Client: The target is the N-terminal Ras-GEF domain-containing protein from Cavia porcellus: MFSCCFPKREGSGHKSWWREGVIRRLRADMLKELVDNLVPAHLRRDPFFVPAFLAIYRRFATTRQVLDLLFLRYQSFLPDSEEDEQNKSALSSILETWLLQYPGDFCQHPDMDNLKQIVAYAFLNLSDSDIILQACRLWAQ

The starting antibody Fv, with each chain numbered sequentially, is: VH: QVQLVQSGAEVKKPGASVKVSCKAFGYIFMTRRIHWVRQAPGQGLEWVGWIDPFIGETNYAQKFQGRVTMTRDTSISTAYMELSRLRSDDTAVYYCARKKKYTNATDIWGQGTMVTVSS VL: DIQMTQSPSSVSASVGDRVTIACRASESVRTYLNWYQQRPGKAPQLLIYAADKLESGVPSRFSGSGSGTDFTLTINSLQPEDFATYYCQQSNKTPHTFGGGTKLEIK

Consultant: All the structures and binding effects discussed here are computed predictions rather than measurements.

Client: What happens with heavy Trp50Tyr?

Consultant: Heavy Trp50 rests against target Pro79 and Asp80 and hydrogen-bonds to Asp80. With tyrosine, predicted affinity is lower than for the starting design, which remains the current lead. The mutant cannot be placed reliably on the target, but a smaller ring may struggle to supply both the packing and the hydrogen bond.

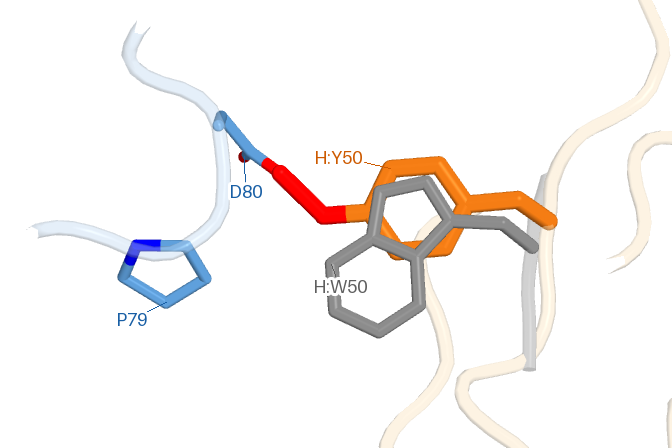
Heavy Trp50Tyr is shown beside target Pro79 and Asp80, with the old side chain gray, the new one orange and target residues blue. In every panel, a dashed line is a polar contact in that particular model; the text counts only contacts that most of the models share.

Client: And heavy Trp50Asn, at the same contact with target Pro79 and Asp80?

Consultant: That mutation is predicted to be harmful too, so tryptophan stays. No dependable bound structure emerges. Asparagine and tyrosine can both donate hydrogen bonds, which suggests that the size and shape of the indole matter here.

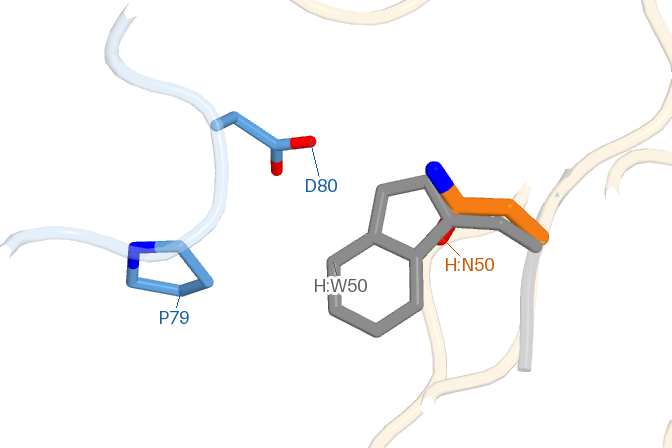
Heavy Trp50Asn is laid onto the earlier design's pose, next to target Pro79 and Asp80.

Client: How does heavy Tyr102His fare?

Consultant: This CDR-H3 tyrosine lies against Lys88 and Ser89 on a target helix and hydrogen-bonds to Ser92. Predicted affinity is lower, and the mutant is set aside. Its placement is uncertain, though histidine is plausibly too small and polar to cover that surface as well.

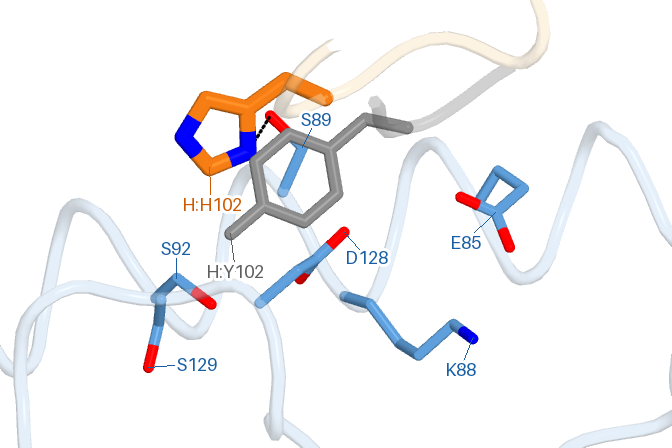
Heavy Tyr102His appears among target Glu85, Lys88, Ser89, Ser92, Asp128 and Ser129.

Client: What about heavy Thr31Arg, in CDR-H1?

Consultant: The threonine only grazes Ser127 and Asp128 in a target loop. Predicted affinity is higher with arginine, and this mutant becomes the current lead. Heavy Arg31 settles against target Ser127, probably because its longer side chain spans a gap that threonine leaves open.

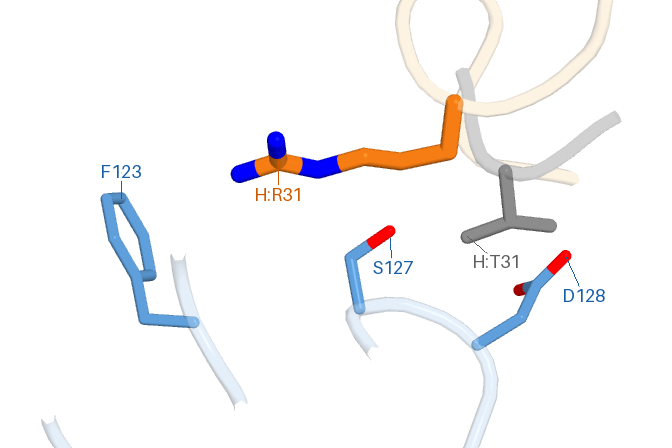
Heavy Thr31Arg is drawn with target Phe123, Ser127 and Asp128.

Client: On that background, what does light Tyr32Arg do?

Consultant: Light Tyr32, in CDR-L1, leans on target Glu82. Replacing it is predicted to be very harmful, so the current lead stands. There is no trustworthy pose to inspect. Arginine might seem a natural partner for this acidic patch, but its charge apparently cannot substitute for the ring's packing.

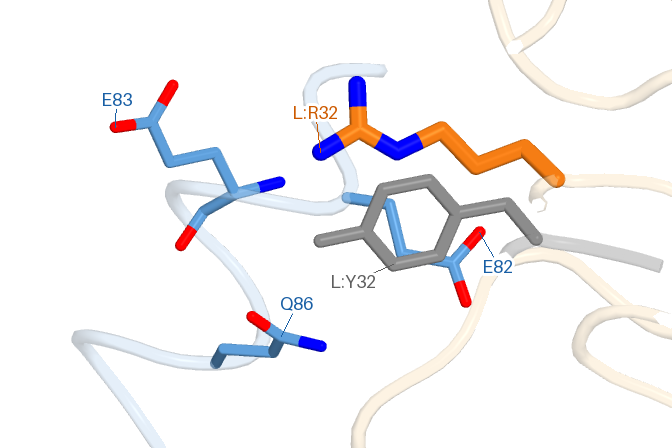
Light Tyr32Arg is shown near target Glu82, Glu83 and Gln86.

Client: How does heavy Tyr102Phe compare with the current lead?

Consultant: It keeps the ring that meets target Lys88 and Ser89 and removes the hydroxyl available for bonding to Ser92. The mutation is predicted to be helpful and is carried forward. Heavy Phe102 packs against target Lys88, Ser89, Asp128 and Ser129, while its backbone hydrogen-bonds to Gln86 and Asp128. Target Asp128 also switches its salt bridge from heavy Arg32 to heavy Lys99. A nonpolar ring seems to seat better between helix and loop.

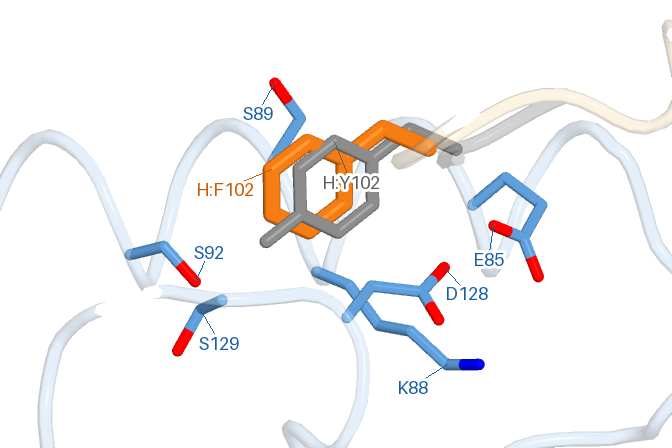
Heavy Tyr102Phe is pictured with target Glu85, Lys88, Ser89, Ser92, Asp128 and Ser129.

Client: And next door, heavy Thr103Arg?

Consultant: Heavy Thr103 hydrogen-bonds to target Glu82 and, through its backbone, to Glu85. The mutant has lower predicted affinity and is dropped. Arginine bonds to target Gln86 instead. Heavy Lys101 loses its salt bridge to target Asp130, and heavy Phe102 loses its backbone bond to Asp128 and its contact with Ser129. The bulkier residue probably shifts CDR-H3 away from the target loop.

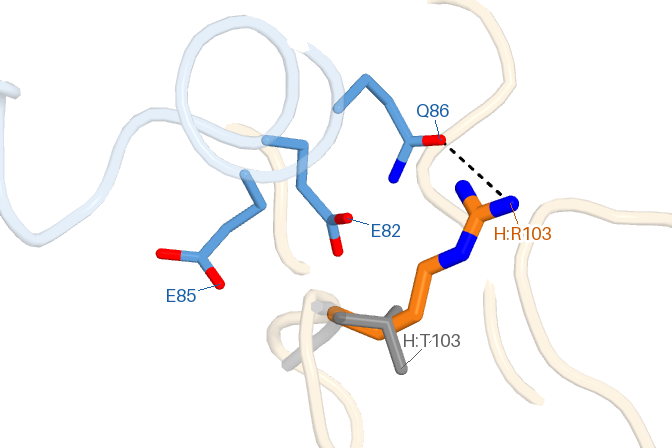
Heavy Thr103Arg is seen alongside target Glu82, Glu85 and Gln86.

Client: What is the effect of heavy Lys99His?

Consultant: In the current lead, this lysine forms salt bridges with target Glu85 and Asp128. Predicted affinity is much lower with histidine, so lysine is retained. The mutant's binding geometry is unresolved, but histidine, shorter and mostly neutral, is unlikely to link those carboxylates.

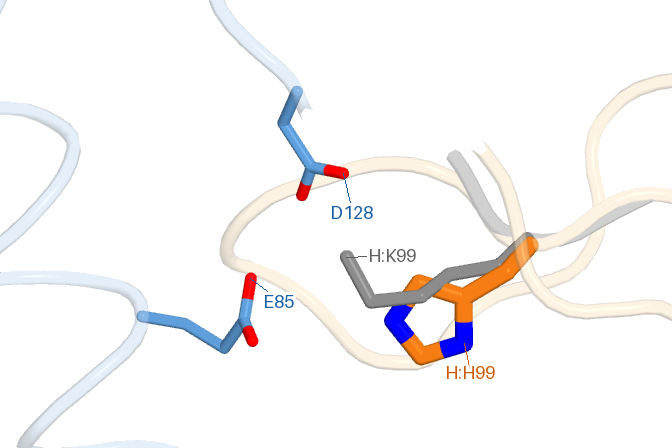
Heavy Lys99His is overlaid on the earlier design's pose, with target Glu85 and Asp128.

Client: Where does heavy Asn104His land?

Consultant: The asparagine hydrogen-bonds to the backbone of target Asp80, touches Glu82 and bonds to it through its own backbone. The swap is predicted to be harmless but no real gain, and it is not adopted. Histidine keeps the backbone bond to Glu82 and lies against target Asp80, Glu82 and Glu85. Light Arg30 gains packing with target Glu83 and light Tyr32 engages Gln86, while heavy Phe102 loses its bond to Gln86. These changes may simply cancel.

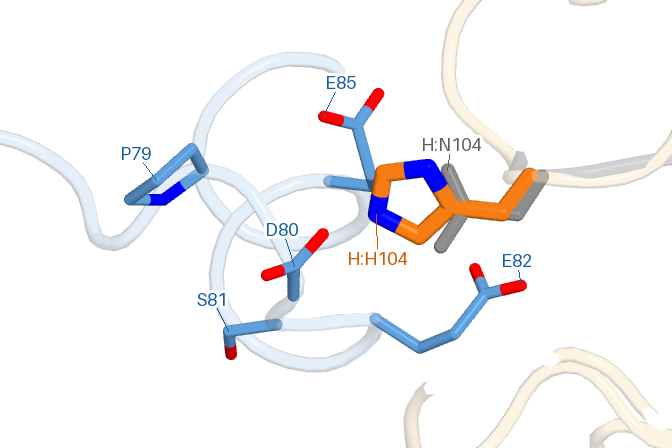
Heavy Asn104His is shown with target Pro79, Asp80, Ser81, Glu82 and Glu85.

Client: What do the predictions say about heavy Phe102His?

Consultant: The phenyl ring sits between target Lys88 and Ser89 in the helix and Asp128 and Ser129 in the loop. Histidine is predicted to be strongly harmful, and phenylalanine stays. No reliable complex is obtained. As when histidine replaces tyrosine here, a smaller, more polar ring looks like a poor fit.

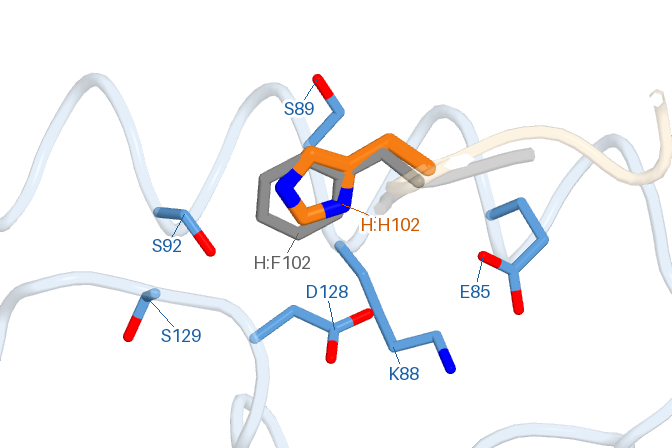
Heavy Phe102His is drawn amid target Glu85, Lys88, Ser89, Ser92, Asp128 and Ser129.

Client: How about heavy Arg33Tyr?

Consultant: Heavy Arg33 pairs with the charge of target Asp80 and hydrogen-bonds to the backbone of Pro79. Predicted affinity is far lower, leaving the current lead unchanged. Tyrosine merely brushes Pro79, and the backbone bonds from heavy Phe102 to target Gln86 and heavy Thr103 to target Glu85 disappear. Losing arginine's charge and reach seems to loosen CDR-H3's hold as well.

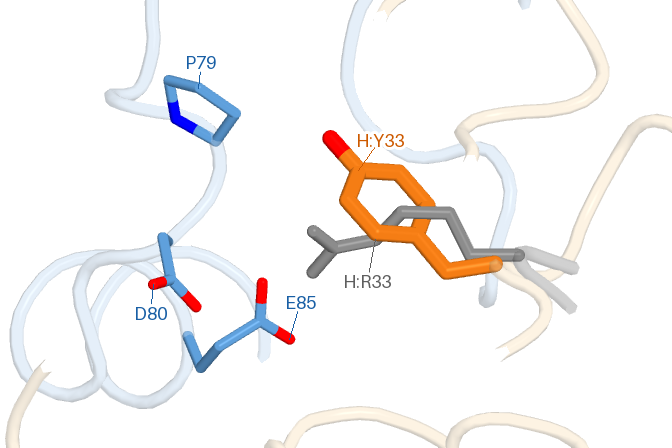
Heavy Arg33Tyr appears beside target Pro79, Asp80 and Glu85.

Client: What comes of light Ser91Thr, in CDR-L3?

Consultant: The serine hydrogen-bonds to target Glu82. Threonine gives higher predicted affinity and joins the current lead. It makes the same hydrogen bond, and elsewhere heavy Arg33 gains packing against target Pro79. The local contacts do not explain the improvement, though the added methyl might steady the hydroxyl.

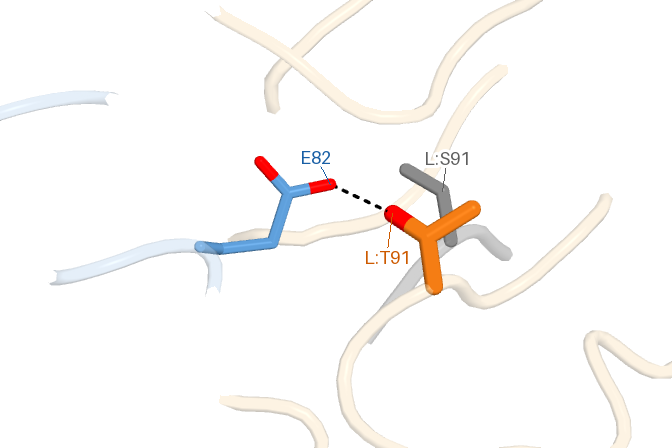
Light Ser91Thr is shown with target Glu82.

Client: And heavy Asn104Phe?

Consultant: In the current lead, the asparagine touches target Glu82 and makes a backbone hydrogen bond to it. This mutation is predicted to be helpful, so it is kept. Phenylalanine preserves that bond and spreads across target Asp80, Ser81, Glu82 and Glu85. Heavy Arg31 trades a bond to the backbone of target Ser129 for one to that of Phe123, while heavy Lys101 and Thr103 lose hydrogen bonds to target Asp128 and Glu85, respectively. The ring, larger than histidine's, probably covers enough surface to outweigh those losses.

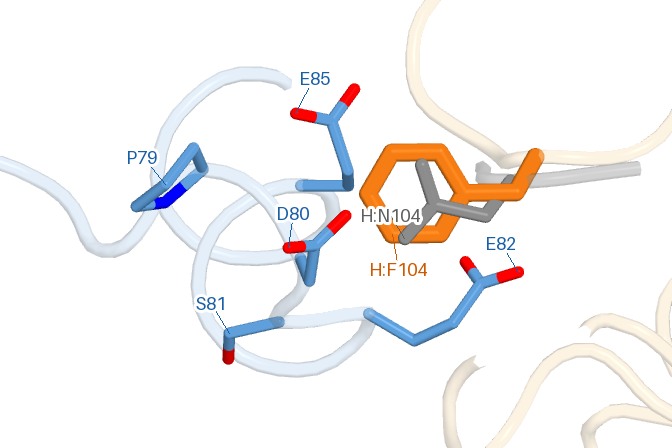
Heavy Asn104Phe is pictured against target Pro79, Asp80, Ser81, Glu82 and Glu85.

Client: What does heavy Phe102Arg do?

Consultant: Heavy Phe102 now contacts target Ser92 as well as Lys88, Ser89, Asp128 and Ser129. With arginine, predicted affinity is much lower, and the mutant is discarded. Its pose is too uncertain to interpret. A flexible, charged chain presumably fills this space poorly, and target Lys88 may repel it despite the nearby acids.

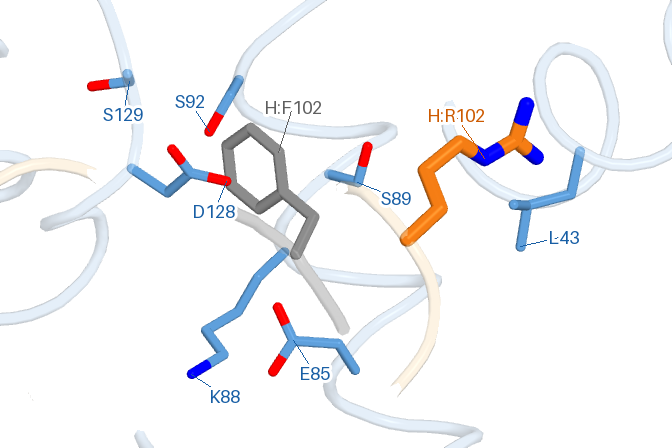
Heavy Phe102Arg is displayed with target Leu43, Glu85, Lys88, Ser89, Ser92, Asp128 and Ser129.

Client: How does heavy Asn59Gly turn out?

Consultant: This CDR-H2 asparagine hydrogen-bonds to target Asp80. Predicted affinity is about the same, so the current lead keeps asparagine. Glycine makes no lasting target contact, heavy Trp50 loses its packing against Asp80, and light Thr91 gains some against target Glu82. The asparagine's hydrogen bond appears dispensable.

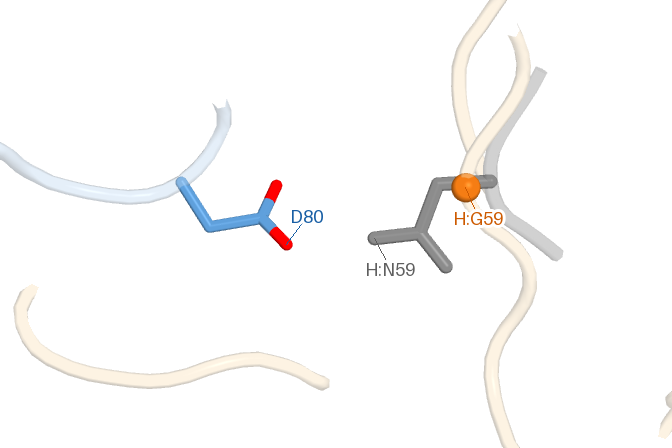
Heavy Asn59Gly is shown next to target Asp80.

Client: Which design ranks best overall?

Consultant: It carries heavy Thr31Arg, Tyr102Phe and Asn104Phe with light Ser91Thr, and its predicted affinity is far higher than the starting design's. Its interface is modelled with confidence, and its sequence is: VH: QVQLVQSGAEVKKPGASVKVSCKAFGYIFMRRRIHWVRQAPGQGLEWVGWIDPFIGETNYAQKFQGRVTMTRDTSISTAYMELSRLRSDDTAVYYCARKKKFTFATDIWGQGTMVTVSS VL: DIQMTQSPSSVSASVGDRVTIACRASESVRTYLNWYQQRPGKAPQLLIYAADKLESGVPSRFSGSGSGTDFTLTINSLQPEDFATYYCQQTNKTPHTFGGGTKLEIK

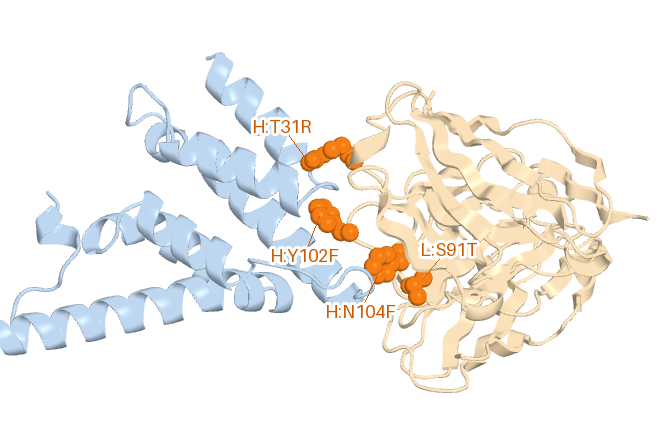
The whole final complex is shown with the target pale blue, the binder pale orange and the side chains that differ from the start as orange spheres.

Client: So what does this target want from a binder?

Consultant: The predictions favor well-placed positive charges and aromatic packing on a largely acidic surface. Heavy Lys99 bridges target Glu85 and Asp128, and heavy Arg31 reaches the target backbone at Phe123, Leu126 and Ser127. Heavy position 33 prefers arginine to tyrosine, although in the final model it holds target Pro79 without the earlier salt bridge to Asp80.

Among the rings, they favor heavy Trp50 over target Pro79 and Asp80, heavy Phe102 between helix and loop, heavy Phe104 across the stretch from Asp80 to Glu85, and light Tyr32 against Glu82. Small hydroxyl-bearing residues, heavy Thr103 and light Thr91, suit hydrogen bonding to target Glu82, while heavy position 59 tolerates losing its side chain.

They argue against shrinking heavy Trp50, replacing heavy Lys99 with histidine, or putting histidine or arginine at heavy position 102. Nor do they reward positive charge merely because an acid is near: arginine is predicted to be harmful at both light position 32 and heavy position 103, where fit seems to matter more.